User: The target is a fibrinogen C-terminal domain-containing protein from Neoheterodontei.

Target sequence: MTTDGGGWTVFQRRVNGSVDFYQVFSSYEHGFGSVRGEFWLGLKYIYAMTFNVQSELRIDLMAADGTMAYEVFPNFNLSASPSYTLHADSGHGTAGDSLQDSRGYPFSTYDREVNGFLCAKHDHGGWWYNGCTYANLNGQYQTPGTEIGIDSYGIYYSSFLQTNQALKETKLMFRRI

Starting antibody Fv, heavy (HC) and light (LC) chains each numbered sequentially: VH: DVQLQESGPSLVKPSQTLSLTCSVTGDSITRKAWSWIRKFPGNRLEYMGYVYSSDFIFYNPSLKSRISITRDTSKNQYYLDLNSVTTEDTATYYCANAQLEYWGQGTLVTVSA VL: DIVLTQSPATLSVTPGNSVSLSCRASQSISQFLHWYQQKSHESPRLLIKYASTLESGIPSRFSGSGSGTDFTLSINSVETEDFGMYFCQQALQQPFTFGGGTKLEIK

The two are predicted to dock like this:
Amino acid sequence: MTTDGGGWTVFQRRVNGSVDFYQVFSSYEHGFGSVRGEFWLGLKYIYAMTFNVQSELRIDLMAADGTMAYEVFPNFNLSASPSYTLHADSGHGTAGDSLQDSRGYPFSTYDREVNGFLCAKHDHGGWWYNGCTYANLNGQYQTPGTEIGIDSYGIYYSSFLQTNQALKETKLMFRRI
Amino acid sequence: DVQLQESGPSLVKPSQTLSLTCSVTGDSITRKAWSWIRKFPGNRLEYMGYVYSSDFIFYNPSLKSRISITRDTSKNQYYLDLNSVTTEDTATYYCANAQLEYWGQGTLVTVSA
Amino acid sequence: DIVLTQSPATLSVTPGNSVSLSCRASQSISQFLHWYQQKSHESPRLLIKYASTLESGIPSRFSGSGSGTDFTLSINSVETEDFGMYFCQQALQQPFTFGGGTKLEIK
Repeated sequence: MTTDGGGWTVFQRRVNGSVDFYQVFSSYEHGFGSVRGEFWLGLKYIYAMTFNVQSELRIDLMAADGTMAYEVFPNFNLSASPSYTLHADSGHGTAGDSLQDSRGYPFSTYDREVNGFLCAKHDHGGWWYNGCTYANLNGQYQTPGTEIGIDSYGIYYSSFLQTNQALKETKLMFRRI
Repeated sequence: DVQLQESGPSLVKPSQTLSLTCSVTGDSITRKAWSWIRKFPGNRLEYMGYVYSSDFIFYNPSLKSRISITRDTSKNQYYLDLNSVTTEDTATYYCANAQLEYWGQGTLVTVSA
Repeated sequence: DIVLTQSPATLSVTPGNSVSLSCRASQSISQFLHWYQQKSHESPRLLIKYASTLESGIPSRFSGSGSGTDFTLSINSVETEDFGMYFCQQALQQPFTFGGGTKLEIK
């Protein structure tokens, strides 16, 4: 990727719903999908590549109408297995900071719910849930623009498109600073 | 900023239902789980349960046959109903967010004849 | 249910001195332990999450340590505003449970 000077490692992509992100913890640890399409790189690789290195996280979003937004989070890293707790500073960009409640929280999947809430089962994904989330980028891929209601498992980022519509594309990536 | 406020009666007779409302301001309740906790005389805290959606709730097994937690997203409120109360249910009741980071001010409910 | 045992039940301290409060779990809870302060007529206030992470807005004189079954809340140079009740809470599994509390009072 050459965005903002290049050097990005993409670790998540959603574009068409070809890959099921409702996966067990071991799949989120090791990765799944196809790097040429939709995929998740794997928590163990994200941890290893950001260990003892100053990194930044970037989220790219595309709405159903093609509107794009991004957010960059300084000082990105994960805690070690088994928690893989999300660490990042406040975001800056055009999408807003919808990770503010996920920072400092461990990663959950439907077979390994931490913190006593069934967030992964309800939101249909794997994430750093905190009773549960303002960003569900690993949720169920729905037709872009679908209104995400209270029981929707869709892909949303709450500070972007305050209408809570399902996103068309997402990309998560990090790079060394 | 998120604020929670409990409301309801301060006195309930034994065998009746204790009903409380939590009003949430500063955020929508729709995408988050919301908890009820109580503190007994003598400083013992008990987690009562949470509501996330109609299909995703938790009730402490110690209360399971007596407790109901529901919500109304149009009013941005959630509710506690505790049936068949006894004097042992006298406590200060708190509403809180999922991870118990933000608490209401608490409301003392006394159960007595 | 996971039982949390706090000790001591009461801790008397002169302001300016440092103290440590203990919380022991009946089984391993990894790092899934939170610490709360509750002053008279107030709601509980989160101080430390996940054993050692200081909550935003909490003074740096508070710190937490431990994992597994044994946890400690430390207050360096106690101030008069610190007197009150302190509770630990496990956040690993439902139902969440709390310790019986430690009362921090002026000596």

All structures and outcomes here are computed predictions, not laboratory measurements.

Do HC F56N and LC F32Y undermine what the starting design does well?

Reply: No, they are predicted to build on it, and this candidate becomes the baseline. HC F56 lies against the target's L118 and H122. Asparagine gives up L118, keeps H122 and adds a hydrogen bond to the backbone of target F117. At LC 32, tyrosine still rests on target P106 but loses V114. The new hydrogen bond may explain the gain, though the two changes cannot be separated.

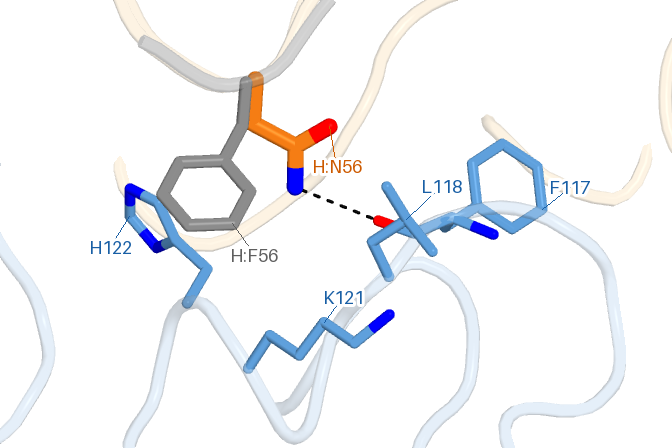
HC F56N near target F117, L118 and H122, with the old side chain gray, the new one orange and target residues blue. In every panel, a dashed line is a polar contact in that particular model; the description keeps to bonds found in a majority of the models.

User: Do HC D27M and HC Y50F hurt binding?

Reply: Yes, predicted binding suffers badly, so neither is kept. HC D27 hydrogen-bonds to target Y134, whereas methionine only leans against it. Phenylalanine at HC 50 still meets target F117 but lacks the hydroxyl that bonds to its backbone. Both changes remove a polar anchor, and either could be responsible.

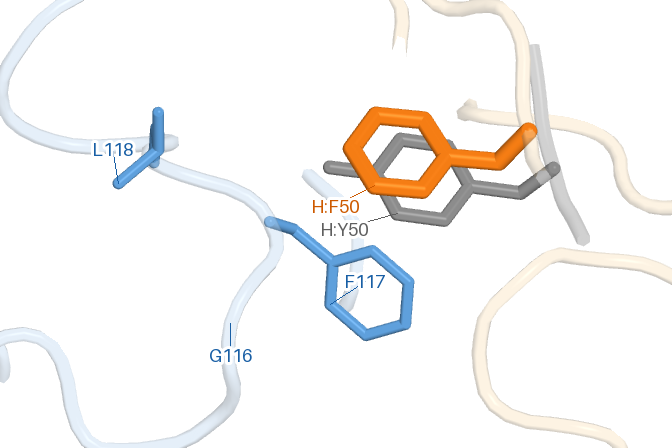
HC Y50F beside target G116, F117 and L118.

User: Would HC Y52L with LC Q31N make a weaker binder?

Reply: Yes, a much weaker one in the prediction, and the baseline stays. HC Y52, in CDR-H2, sits against the target's H122, D123 and C132 and hydrogen-bonds to D123. Leucine retains only H122 and C132. It has neither a broad ring nor a polar tip, which may make it a poor fit here. LC Q31 only grazes target S83, so losing that contact seems a less likely cause.

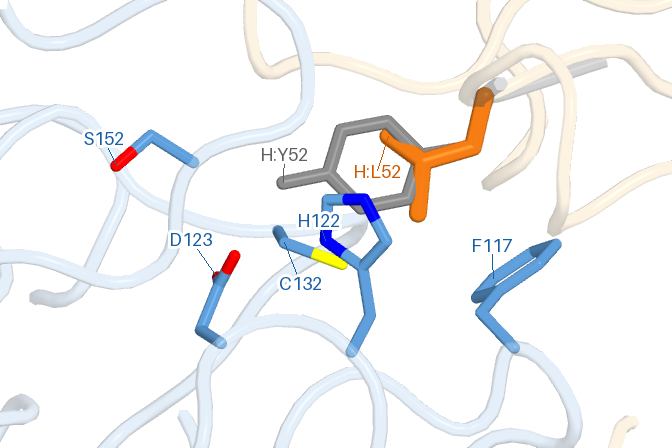
HC Y52L among target H122, D123 and C132.

User: Sort HC A33F, HC Y52S, LC Y50T and LC L92I, taken together, into stronger binder, weaker binder or no change.

Reply: Weaker binder, by a large predicted margin, so the candidate is dropped. No reliable binding arrangement emerges, leaving only the old contacts to reason from. HC A33 nestles against target F117 and G131, with a main-chain hydrogen bond to G131, and a phenyl ring may not fit there. The candidate also removes the rings of HC Y52 and of LC Y50, which rests on target Y105. LC L92 has no lasting contact to lose.

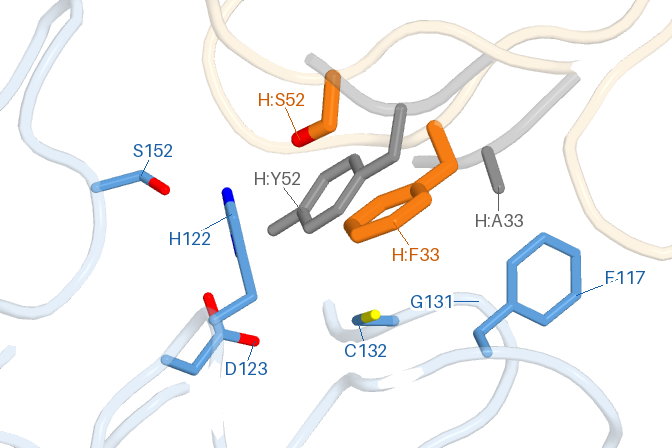
HC A33F and HC Y52S with target F117, H122, D123, G131 and C132.

User: Is the candidate with HC A33Q and HC Q99M better than, worse than or the same as the baseline?

Reply: Far worse, as modelled, and it is set aside. Glutamine at HC 33 keeps alanine's contacts, reaches target C132 and bonds to the backbone of target F117. Methionine at HC 99, in CDR-H3, stays on target Y105 and gains F117, but loses glutamine's hydrogen bond to target N130. That loss or crowding at HC 33 could be the cost. Extra contacts need not mean a better fit.

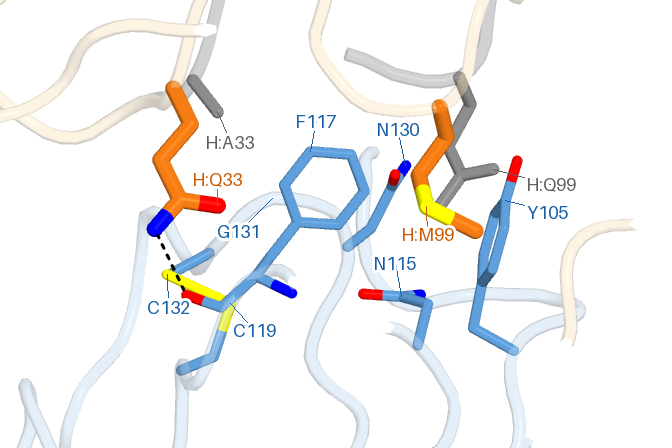
HC A33Q and HC Q99M with target Y105, F117, N130, G131 and C132.

User: Are HC R31I and LC Y50I likely to make the binder stickier?

Reply: No, predicted binding is about unchanged, and the baseline stands. HC R31 hydrogen-bonds to target S152 and the backbones of I148 and G149, and lies against Y156. Isoleucine trades all of this for contact with target Y134. At LC 50, contact shifts from target Y105 to P106, while LC K49 gains a bond to the backbone of target R103. The arginine's network seems dispensable, unless the new contacts compensate.

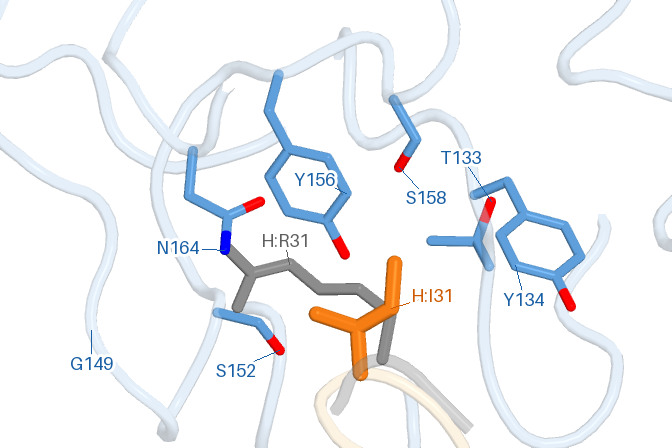
HC R31I near target Y134, G149, S152 and Y156.

User: Do HC Y52F, HC F58N, HC Q99N and LC L92Q undermine the baseline?

Reply: No, the candidate is predicted to keep pace, though it is not adopted. Phenylalanine at HC 52 loses target D123 and keeps H122 and C132, just as leucine does. The different outcome suggests that a ring can suffice without the hydrogen bond. Asparagine at HC 99 preserves the contact with target Y105 and the bond to N130. HC 58 and LC 92 make no lasting contact before or after.

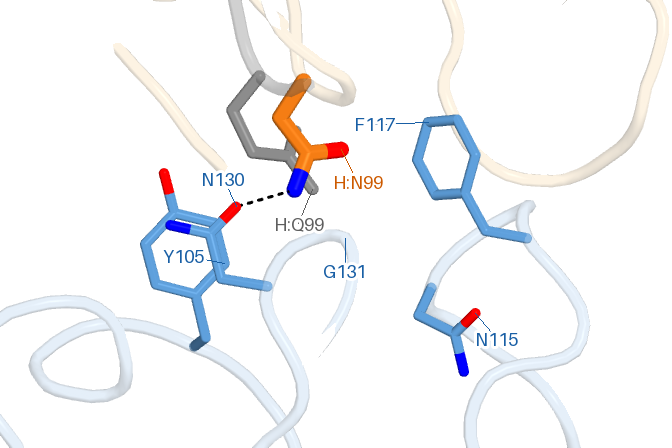
HC Q99N beside target Y105, N130 and G131.

User: Do HC A33R and HC Y52S hurt binding?

Reply: Yes, severely according to the prediction, and both are discarded. Again the antibody finds no dependable position on the target. Arginine puts a long, charged side chain where alanine fits closely against target F117 and G131, and serine is probably too short to span target H122, D123 and C132. Either could disrupt the site.

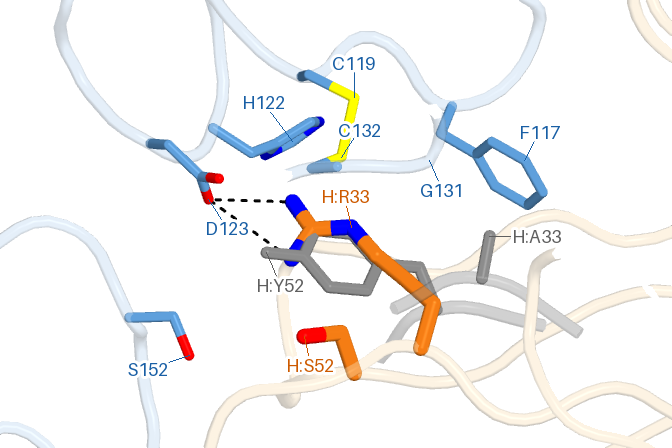
HC A33R and HC Y52S with target F117, H122, D123, G131 and C132.

User: Do HC T30S, HC Y52K, HC S54P and HC D55E make a weaker binder?

Reply: Not weaker; the prediction is stronger, and this is the new baseline. Lysine at HC 52 leaves target H122 but keeps C132 and replaces tyrosine's hydrogen bond to D123 with a salt bridge. HC S30 touches target I150 as threonine does. HC P54 and HC E55, at previously uninvolved positions, just brush target D151 and H122 respectively.

Elsewhere, HC S53 meets target D151, and the framework residue HC R71 forms a salt bridge with it. Pairing these aspartates with positive charges plausibly helps, perhaps aided by proline shaping the loop, but no change is isolated.

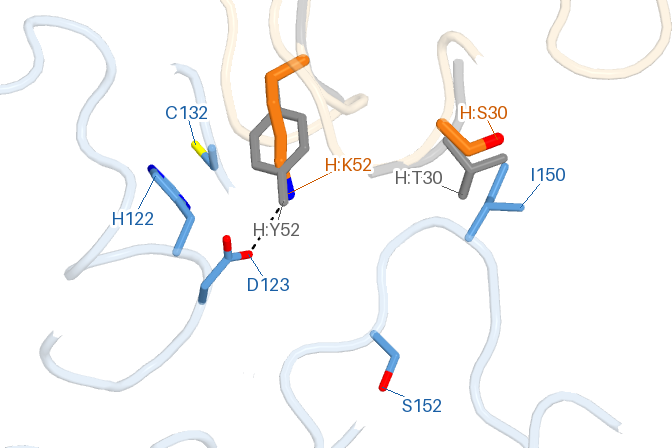
HC Y52K and HC T30S with target H122, D123, C132 and I150.

User: Sort the combination of HC S30T, HC K52Y, HC Q99N and LC Y32F into stronger, weaker or no change.

Reply: Weaker, in the model, so the baseline holds. Tyrosine at HC 52 regains target H122 but has only a hydrogen bond to D123, and the salt bridge from HC R71 to target D151 disappears. Threonine at HC 30 loses target I150. Asparagine at HC 99 exchanges target Y105 and a bond to the N115 backbone for a bond to N130. LC 32 touches target P106 and V114 either way. The lost charge pairs are a reasonable suspect.

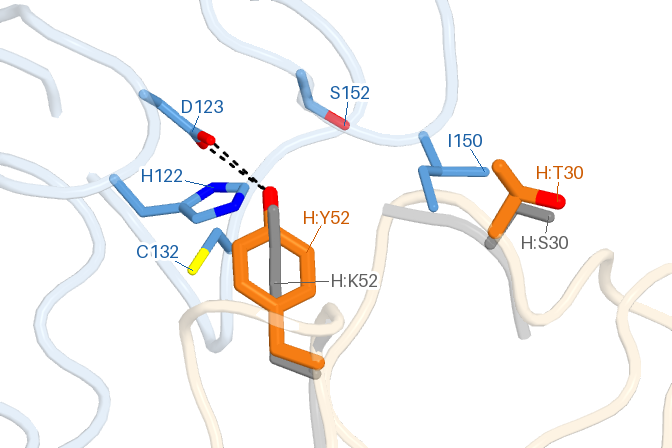
HC K52Y and HC S30T with target H122, D123, C132 and I150.

User: Is the candidate with HC D27N and LC Y50F better, worse or the same?

Reply: Better, by prediction, and it takes over as the baseline. Asparagine at HC 27 drops the negative charge but keeps the hydrogen bond to target Y134. Phenylalanine at LC 50 drops the hydroxyl but still lies against target Y105 and P106. The contacts are unchanged and do not explain the gain.

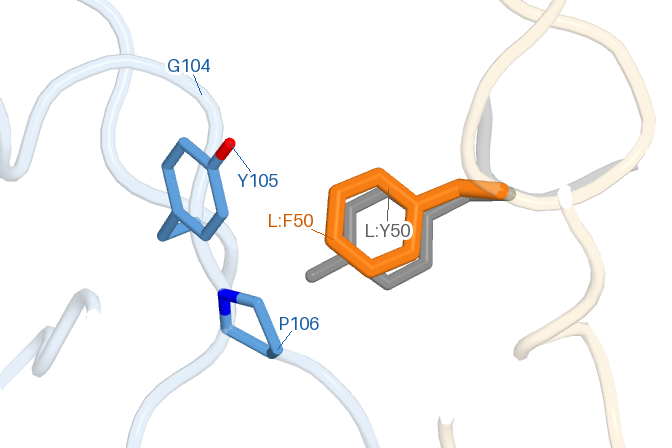
LC Y50F beside target G104, Y105 and P106.

User: Are HC Y50V, HC K52I, HC P54V and HC N56S likely to make it stickier?

Reply: No, it is expected to be far less sticky, and none is retained. Valine at HC 50 loses target F117 altogether. Isoleucine at HC 52 touches target L118, H122 and C132 but cannot pair with D123. Serine at HC 56 bonds to target H122 instead of the F117 backbone, while HC 54 still only skims target D151. HC A33 also slips off target F117, so the loosened hold on that residue and the missing salt bridge probably both matter.

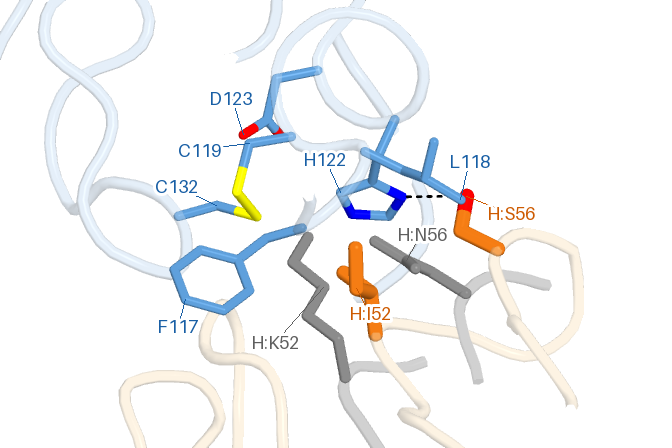
HC K52I and HC N56S with target F117, L118, H122 and D123.

User: Do HC A33V, HC K52Y, HC Q99N and LC F50Y undermine the baseline?

Reply: Yes, heavily in the prediction, so it stays in place. Valine at HC 33 keeps alanine's contacts, and LC 50 keeps its own. Tyrosine at HC 52 again reduces the salt bridge with target D123 to a hydrogen bond. Asparagine at HC 99 gives up target Y105, F117 and N115 for N130. The earlier candidate sharing those two changes falls less far, hinting at an added cost from valine's bulk, though other positions differ too.

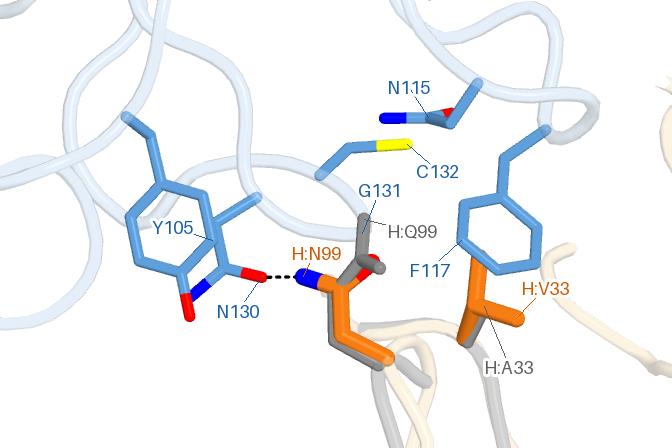
HC Q99N and HC A33V with target Y105, N115, F117, N130 and G131.

User: Do HC A33V, HC S53P, HC P54I and HC E55D hurt binding?

Reply: Yes, computed binding falls sharply, and the candidate is rejected. The contacts do not show why: HC 33 keeps target F117 and G131, HC 53 still meets target D151, and HC 54 and HC 55 remain marginal. Valine may strain a tight spot, or moving the proline may distort CDR-H2.

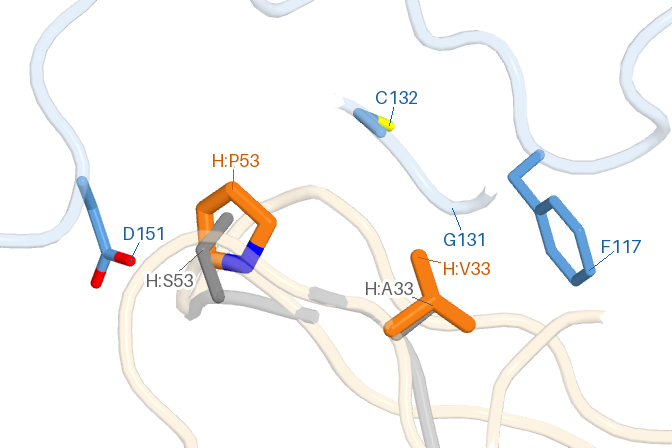
HC A33V and HC S53P with target F117, G131, C132 and D151.

User: Which design is best overall, and what does this target want from a binder?

Reply: The best carries HC D27N, T30S, Y52K, S54P, D55E and F56N, plus LC F32Y and Y50F. It is predicted to bind far better than the start, with a confidently modelled interface.

Final sequence: VH: DVQLQESGPSLVKPSQTLSLTCSVTGNSISRKAWSWIRKFPGNRLEYMGYVKSPENIFYNPSLKSRISITRDTSKNQYYLDLNSVTTEDTATYYCANAQLEYWGQGTLVTVSA VL: DIVLTQSPATLSVTPGNSVSLSCRASQSISQYLHWYQQKSHESPRLLIKFASTLESGIPSRFSGSGSGTDFTLSINSVETEDFGMYFCQQALQQPFTFGGGTKLEIK

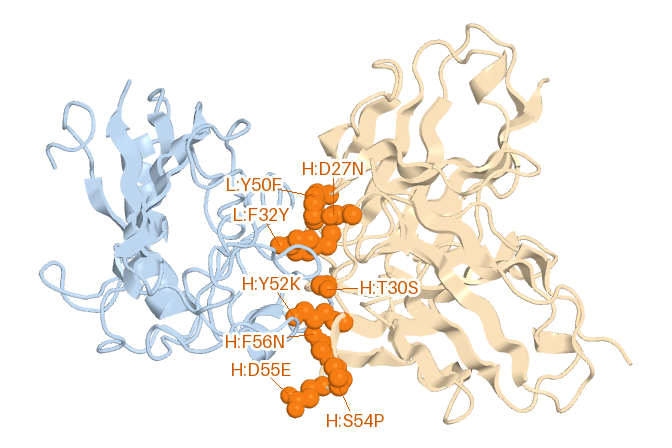
The final complex, with the target pale blue, the binder pale orange and side chains that differ from the start as orange spheres.

The predictions favor surrounding target F117 with HC A33, HC A98, HC Q99 and LC F96, while HC Y50 and HC N56 hydrogen-bond to its backbone. They favor positive charges opposite the target's aspartates: HC K52 with D123, HC R71 with D151, and HC K32, which is never varied, with D101. A hydrogen-bonding side chain at HC 27 suits target Y134, and rings at LC 32 and LC 50 suit the patch around target P106. HC 31, HC 58 and LC 92 appear more forgiving.

The predictions argue against enlarging HC A33, putting leucine, isoleucine or serine at HC 52, or replacing HC Y50. Every such candidate fares far worse, although each carries other changes, so these cautions remain inferences.